Refining a helical minibinder against PscG

The starting design was a helical minibinder of 76 residues, modelled lying across the helices of PscG, a chaperone of the bacterial type 3 secretion system. All structures and binding effects described here were predicted by computation, and none was measured.

Target sequence: MDTSLIRELAELALAGSGQHCHEEALCIAEWLERLGQDEAARLIRISSLANQGRYQEALAFAHGNPWPALEPWFALCEWHLGLGAALDRRLAGLGGSSDPALADFAAGMRAQVRT

Starting binder sequence: MSELEELIEEISQGGGTGKAFKKLIKARMDYVDDDPEVQRELLDALKIYFKNRFKKKPYNDFNRRNNDFILKFLED

The two are predicted to dock like this:
């Protein structure tokens, strides 16, 4: 199994989900699931749902989420849905992350969404 | 030439549709050969497919900004 191939596939599918190629992104996600790459596949599925405006469906994956890399997408969905209390709790958790990318995301999103 | 290789060639030459894309991915999932050259050719074909889709005028779908918003704060 080629790790470089998996990363490039995921990058293409994520780019496609932002450019209306949702069926193509889904095909890649299904392939990645068969390869056991469940985190990448779920990221693709969540990003595709969110980019179609299907935020509640994307948030269905948030319960019991084992992968911190997906958390920014859940926060984005909560913001679009106006779920301010849930968003605040999620960003507070991410702000305490040992992963600097997630902590930076939380700080940036809190600044952006202040009302 | 295998079905996979024929689909790679079709998409690499700009003739691919969404149906051809689906067939390509399904053919790859059923293909047991782990030839690195075929995998590289497949990836190149997928890059061509998406580049052809991306150069069309902006699809006026909502939420392209979502990818940009997320990526703005991630360092990858």
């Amino acid at each position: 199994m080629d790790t470089s191939l998996i990363r490039e596939l995921a990058e293409l599918a994520l780019a496609g989900s932002g450019q209306h190629c949702h069926e193509e992104a889904l095909c890649i996600a299904e392939w990645l699931e068969r390869l056991g790459q469940d985190e990448a596949a779920r990221l693709i599925r969540i990003s595709s749902l969110a980019n179609q405006g299907r935020y509640q469906e994307a948030l269905a994956f948030a319960h019991g989420n084992p992968w911190p890399a997906l958390e920014p997408w859940f926060a984005l969905c909560e913001w679009h849905l106006g779920l301010g209390a849930a968003l605040d709790r999620r960003l507070a958790g991410l702000g305490g992350s040992s992963d600097p990318a997630l902590a930076d995301f939380a700080a940036g999103m809190r600044a952006q969404v202040r009302t | 030439m295998s079905e996979l290789e024929e689909l790679i060639e079709e998409i690499s030459q700009g003739g691919g549709t969404g149906k051809a894309f689906k067939k390509l991915i399904k053919a790859r999932m059923d293909y047991v050969d782990d030839d690195p050259e075929v995998q590289r050719e497949l990836l190149d074909a997928l890059k061509i497919y998406f580049k052809n889709r991306f150069k069309k005028k902006p699809y006026n779908d909502f939420n392209r900004r979502n990818n940009d918003f997320i990526l703005k704060f991630l360092e990858d």

The binder's second helix lay against the target's Cys27, Trp31 and Arg34. Its third helix ran along the target's Leu5, Glu8 and Leu12 and on toward Gln19. Its fourth helix formed hydrogen bonds around the target's Asn51 and set hydrophobic side chains against Trp73, Leu76 and Phe105. Each round changed the running best, initially this design, and was compared with it.

The first swap, p.Leu43Val, ranked worse. In the binder's third helix, leucine had rested against the target's Leu5 and Glu8. Valine kept these neighbours and added Leu9, while binder Phe69 lost target Phe105. The local contacts did not explain the decline, though a shorter, beta-branched side chain may suit this helical position less well.

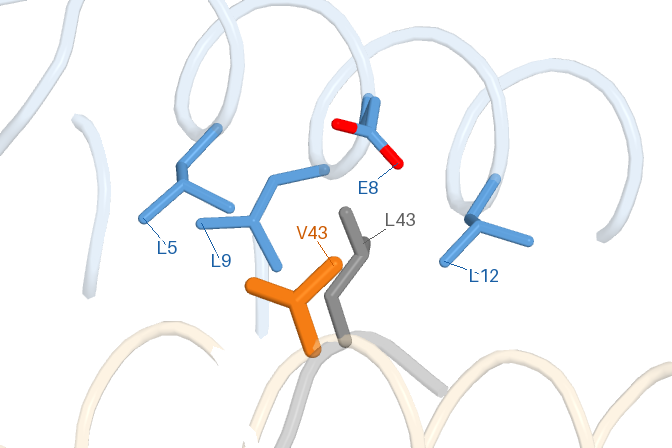
The p.Leu43Val swap beside target Leu5, Glu8, Leu9 and Leu12, with the old side chain gray, the new one orange and target residues blue. Throughout, dashed lines are the polar contacts of just the one model drawn; the text goes by what most predictions agree on, which may be fewer bonds.

Round two combined p.Leu46Phe/p.Phe54Tyr/p.Glu75Leu and was predicted to be strongly deleterious. Phe46 reached the target's Leu9 and Trp31, Tyr54 added hydrogen bonds to the target backbone at Leu12 and Gly16, and Leu75 only grazed the surface. However, the binder moved, and its Asn66 lost hydrogen bonds to target Ala50 and Asn51. Local gains may have come at the expense of the overall fit.

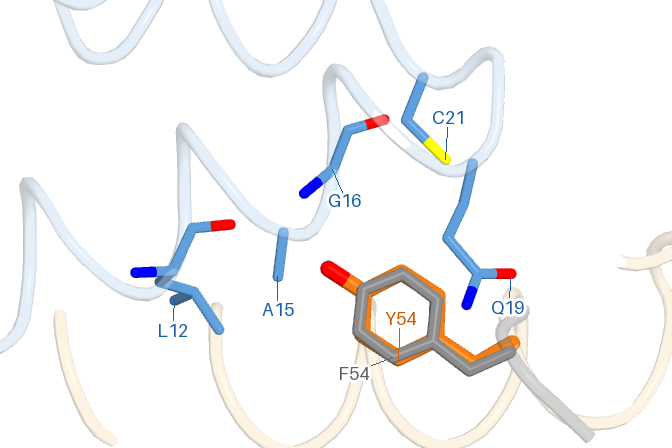
The p.Phe54Tyr swap with target Leu12, Ala15, Gly16, Gln19 and Cys21.

Next, p.Phe21Met/p.Lys47Ile/p.Arg64Pro gave a far poorer predicted binder, which could not be placed reliably on the target. Binder Phe21 had covered target Glu24, Cys27 and Ile28, and Lys47 had formed a salt bridge with target Glu8. Losing the ring, losing the charge or putting proline into the fourth helix could each have contributed.

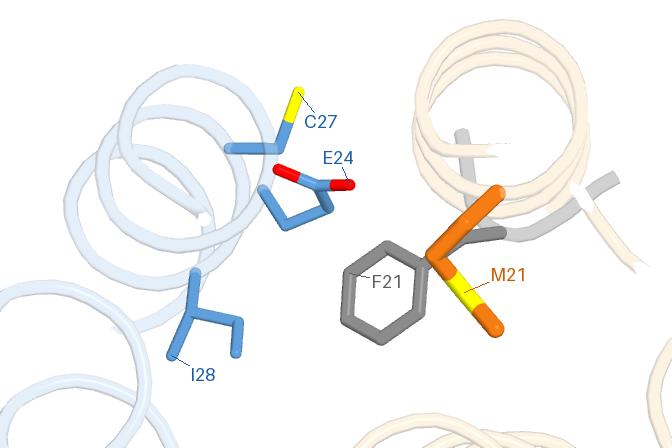
The p.Phe21Met swap with target Glu24, Cys27 and Ile28.

In round four, p.Arg28Gln was predicted to be neutral. Glutamine leaned on the target's Trp31 just as arginine had, suggesting that this second-helix position did not need a positive charge.

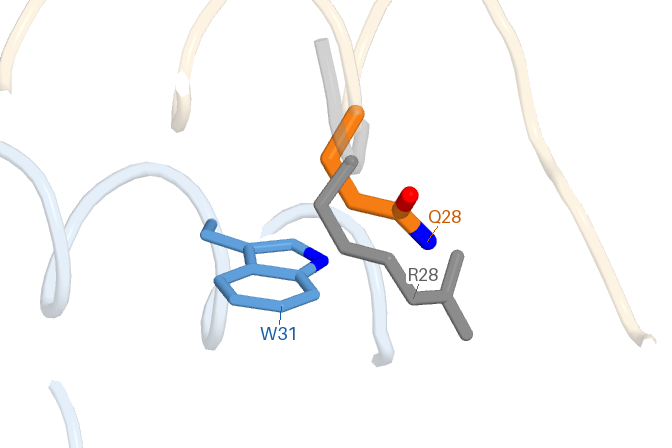
The p.Arg28Gln swap beside target Trp31.

The combination p.Asp34Val/p.Phe62Ser/p.Asn63Leu was expected to reduce affinity. Binder positions 34 and 62 lost their faint contacts, while Leu63 stayed against target Asn51. The second helix gained some interactions, including a salt bridge to target Glu30, but its Phe21 left target Ile28, and its Ile25 and Arg28 left Trp31. That loss of hydrophobic cover may have outweighed the gains.

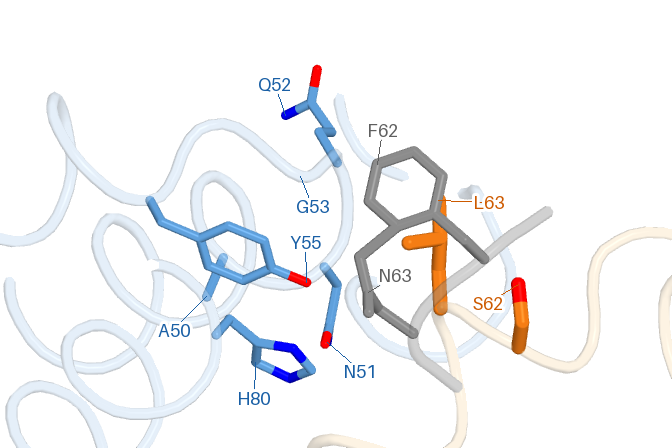
The p.Phe62Ser/p.Asn63Leu swaps with target Ala50, Asn51, Gln52, Gly53, Tyr55 and His80.

Round six brought p.Asp30Phe/p.Tyr59Asn/p.Asp61Glu, which ranked far worse. Asn59, in a binder loop, gained a hydrogen bond to target Gln19. Against that, Asp30's salt bridge to target Arg34 and Asp61's hydrogen bond to target His20 both vanished, and neither replacement found a lasting partner. These polar links may have been anchors, although they were not tested separately.

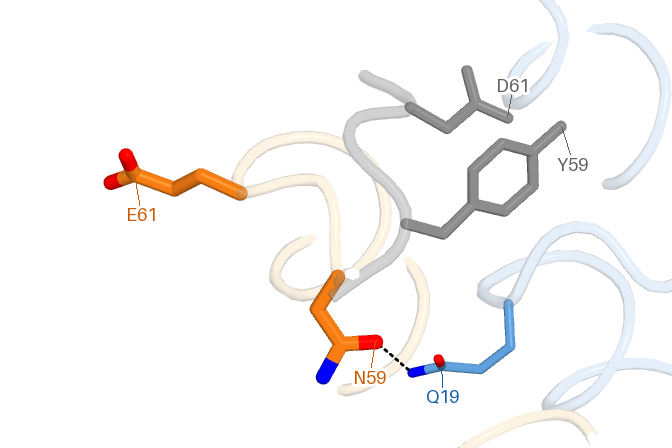
The p.Tyr59Asn/p.Asp61Glu swaps near target Gln19, with the old binder laid onto the new pose.

On its own, p.Phe50Met was expected to reduce affinity sharply. This third-helix phenylalanine had filled a site formed by the target's Leu12, Gly16, Cys21, Glu24 and Ile28. Methionine no longer reached Gly16 or Ile28. It is hydrophobic too, so the site probably needed the breadth and rigidity of the ring.

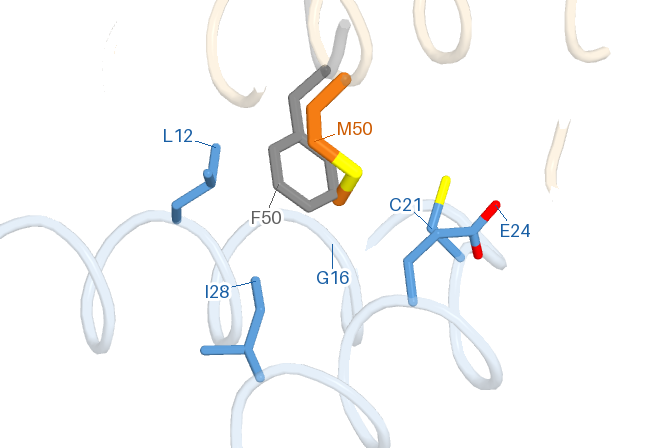
The p.Phe50Met swap among target Leu12, Gly16, Cys21, Glu24 and Ile28.

With p.Arg64Tyr, the ranking stayed about level. Arginine, in the fourth helix, had only brushed the target's Gly18 and Gln19. Tyrosine settled against Gly18, while binder Asn66 lost its hydrogen bond to the backbone of target Ala50, perhaps an even trade.

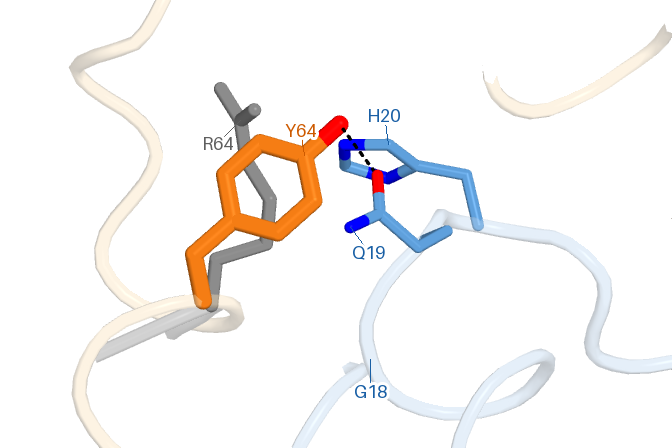
The p.Arg64Tyr swap near target Gly18, Gln19 and His20.

Round nine, p.Ile25Thr, was predicted to be strongly deleterious. Isoleucine in the second helix had spanned the target's Cys27 and Trp31, whereas threonine touched only Cys27. Binder Leu46 picked up contact with Trp31, but that apparently could not make up for a smaller, more polar residue on this hydrophobic patch.

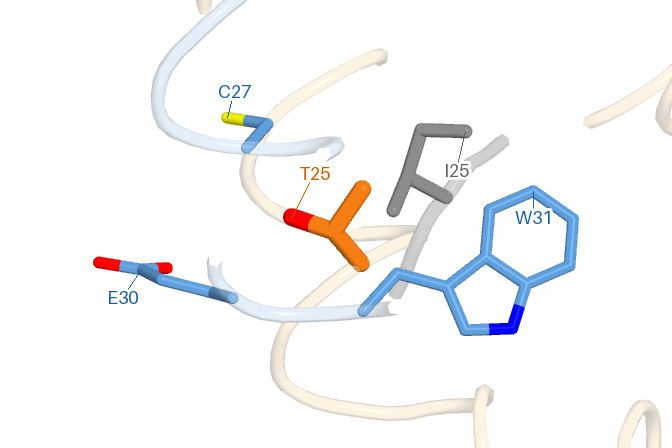
The p.Ile25Thr swap with target Cys27, Glu30 and Trp31.

Returning to the third helix, p.Leu43Ser made a poorer predicted binder. Serine formed a hydrogen bond with target Glu8 but gave up leucine's nonpolar contact with Leu5 and Glu8. Taken with the valine result, this suggested that leucine's length and shape mattered more than an exposed hydrogen bond.

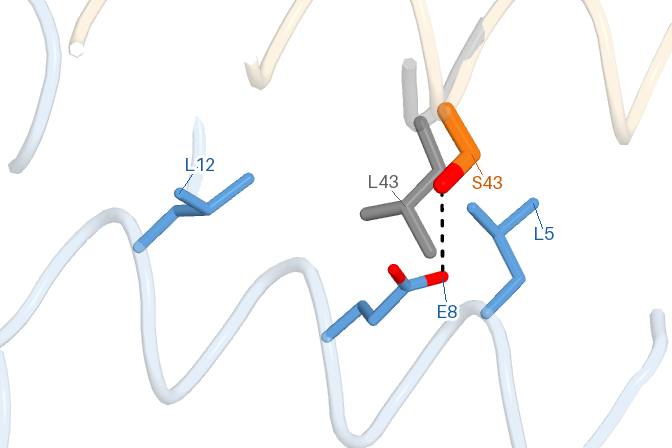
The p.Leu43Ser swap with target Leu5, Glu8 and Leu12.

In round eleven, p.Ile25Tyr ranked far worse. Tyrosine kept contact with the target's Cys27 and Trp31 and added hydrogen bonds to their backbone, yet binder Asn63 and Phe69 lost target Asn51 and Phe105, respectively. The bulky ring may have disturbed how the binder sat. Since threonine had also fared badly, the position seemed to require a close aliphatic fit.

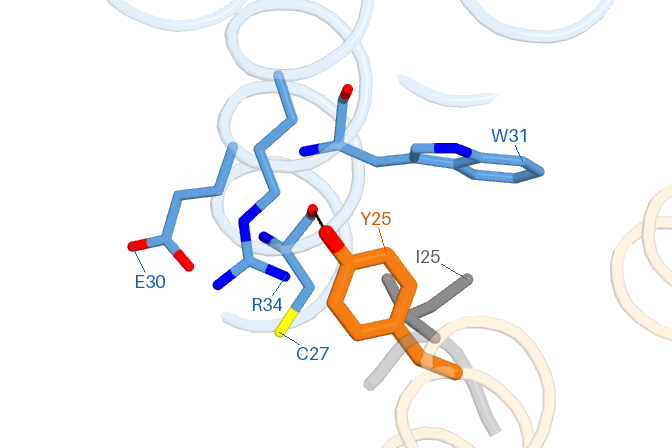
The p.Ile25Tyr swap with target Cys27, Glu30, Trp31 and Arg34.

A steep fall in affinity was expected from p.Phe21Leu/p.Lys47Glu/p.Phe54Glu, and no trustworthy binding position emerged. The swaps removed Phe21's ring, reversed the charge facing target Glu8, and placed an acid where Phe54 had covered target Ala15, Gly16 and Gln19. Charge repulsion and lost hydrophobic surface were both plausible causes.

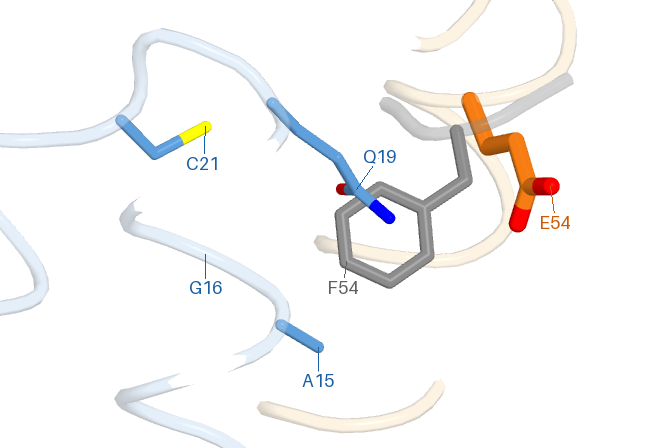
The p.Phe54Glu swap with target Ala15, Gly16, Gln19 and Cys21.

Trimming the fourth helix with p.Ile70Val was predicted to be neutral. Isoleucine had touched the target's Pro72, Trp73, Leu76 and Phe105, and valine retained only Trp73. The contacts that disappeared seemed to have contributed little.

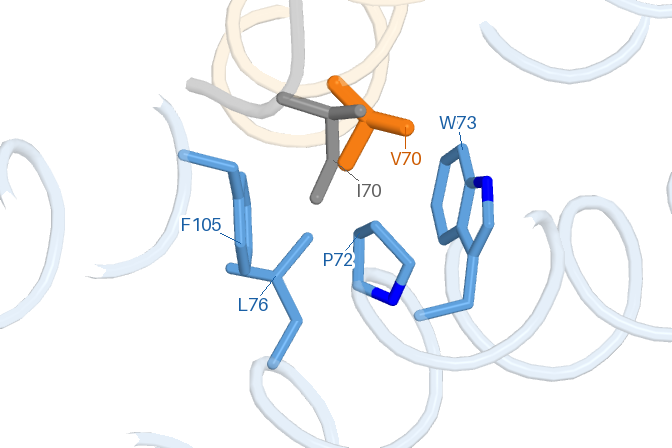
The p.Ile70Val swap with target Pro72, Trp73, Leu76 and Phe105.

Round fourteen, p.Phe50Asn, yielded a much poorer predicted binder, with no dependable placement on the target. A small polar amide presumably could not fill the site between target Leu12 and Ile28, reinforcing the inference from methionine that the ring was central.

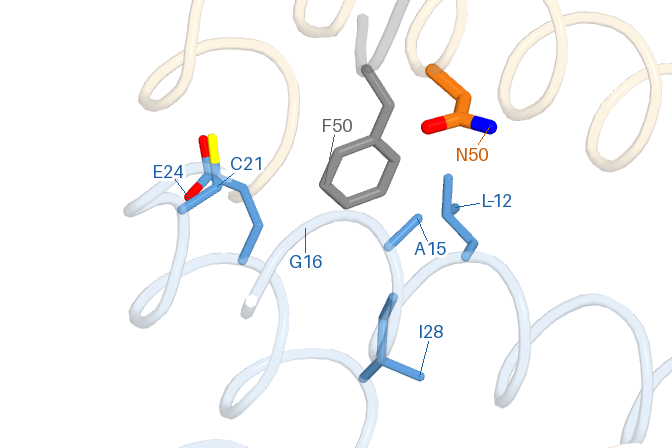
The p.Phe50Asn swap with target Leu12, Ala15, Gly16, Cys21, Glu24 and Ile28.

The set p.Ile25Leu/p.Phe54Trp/p.Glu75Asp was predicted to be deleterious. Leu25 kept the target's Cys27 and Trp31, Trp54 kept Ala15 and Gln19 but lost Gly16, and position 75 remained out of contact. Binder Arg28 also slipped off target Trp31. Even conservative changes may have upset the fit, though no single swap could be blamed.

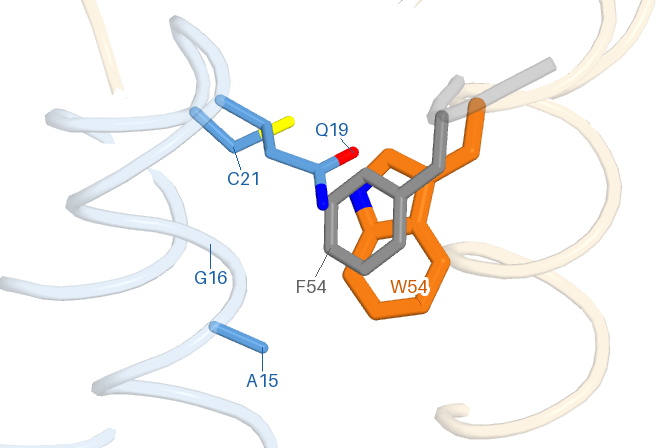
The p.Phe54Trp swap with target Ala15, Gly16, Gln19 and Cys21.

After p.Phe73Gln, the design ranked about the same. Phenylalanine in the fourth helix had lain against the target's Phe105 and Gly108, while glutamine only skimmed Ala69 and Asp99 as the binder repositioned. Binder Asn66 lost hydrogen bonds, but Tyr59 gained contacts with target Gly18, His22 and Asn51, which may have compensated.

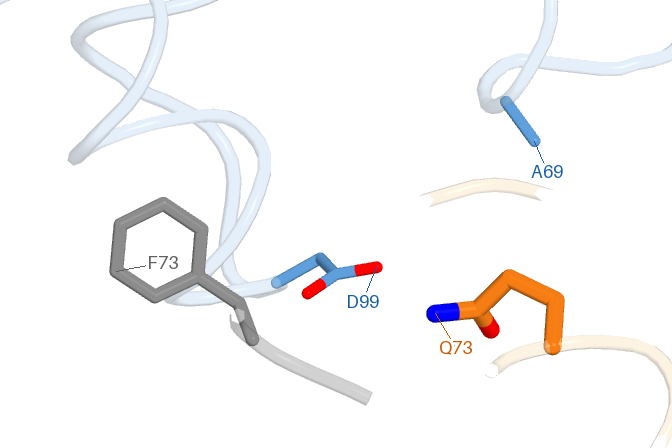
The p.Phe73Gln swap near target Ala69 and Asp99, with the old binder laid onto the new pose.

Little change in affinity was expected from p.Phe69Tyr. Phenylalanine had nestled among the target's Leu76, Trp79, Phe105, Met109 and Gln112, but tyrosine held only Phe105, and binder Asn66 and Asn67 each lost hydrogen bonding. The contacts did not explain this tolerance, although it matched the other single swaps in the fourth helix.

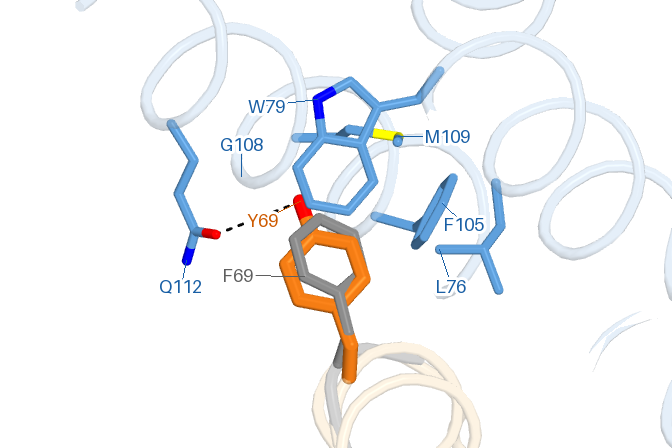
The p.Phe69Tyr swap with target Leu76, Trp79, Phe105, Gly108, Met109 and Gln112.

Round eighteen introduced p.Gly18Leu/p.Pro58Lys/p.Arg64Tyr and was expected to enhance affinity. In the second helix, Leu18 lay against the target's Glu23 and Glu24, where glycine had hardly reached Glu24. Lys58, in a loop, brushed target Gln19, and Tyr64 made no persistent contact. Leucine adds surface and favors a helix more than glycine does, making it a plausible contributor, especially as p.Arg64Tyr alone had been neutral. Its effect was not isolated, however, and all three swaps were carried into the new running best.

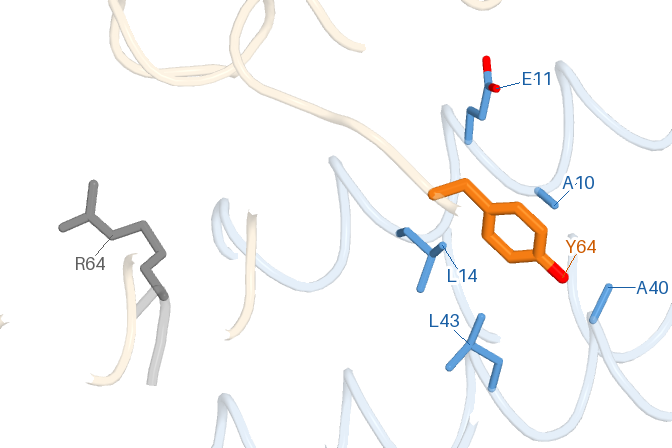
The p.Arg64Tyr swap with target Ala10, Glu11, Leu14, Ala40 and Leu43, with the old binder laid onto the new pose.

On that background, p.Gln39Glu ranked better and was kept. This third-helix residue exchanged contact with the target's Leu5 for contact with Met1. Elsewhere, the backbone of binder Met29 gained a hydrogen bond to target Arg34, and binder Phe62 met target Tyr55 and His80. Glutamate itself formed no salt bridge, so the benefit may have come from better seating of the binder as a whole.

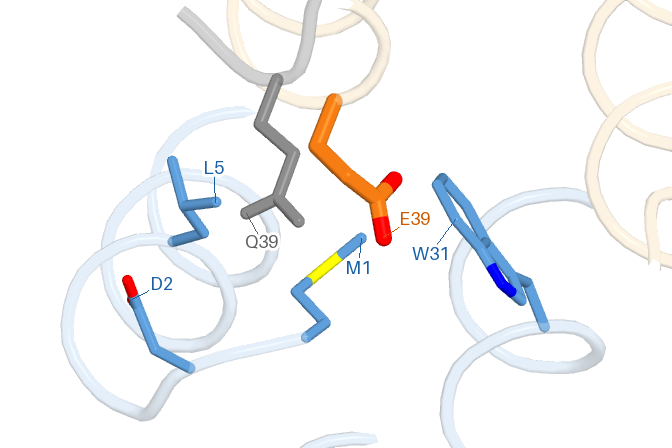
The p.Gln39Glu swap with target Met1, Asp2, Leu5 and Trp31.

The best design overall therefore carried p.Gly18Leu/p.Gln39Glu/p.Pro58Lys/p.Arg64Tyr. It was a better predicted binder than the start, with a confidently modelled interface. In that model, binder Lys22, Arg40 and Arg53 formed salt bridges with target Glu23, Glu8 and Glu24, respectively, and Tyr64 formed a hydrogen bond with target Gln19. Binder Asp76 sat close to the like-charged target Asp104.

Final binder sequence: MSELEELIEEISQGGGTLKAFKKLIKARMDYVDDDPEVERELLDALKIYFKNRFKKKKYNDFNYRNNDFILKFLED

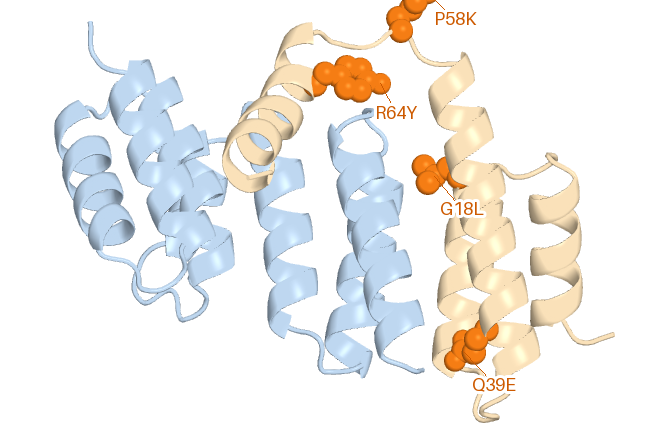
The whole final complex, with the target pale blue, the binder pale orange and side chains that differ from the start shown as orange spheres.

For PscG, the predictions favored a closely fitted hydrophobic core on the binder's second and third helices: phenylalanine at 50 between target Leu12 and Ile28, isoleucine at 25 against Cys27 and Trp31, and leucine at 43 beside Leu5. They also favored glutamate at binder position 39 and, as a group, Leu18, Lys58 and Tyr64. Evidence from combined swaps supported, less firmly, keeping binder Phe21 and Phe54, Lys47 opposite target Glu8, Asp30 opposite Arg34, and Asp61 beside His20. Binder positions 28, 64, 69, 70 and 73 each tolerated the single swap tried. The predictions argued against shrinking the core side chains or making them polar, crowding position 25 with a ring, proline in the fourth helix or an acid at 47 (both seen only in combinations), and pursuing extra hydrogen bonds at the cost of the overall fit.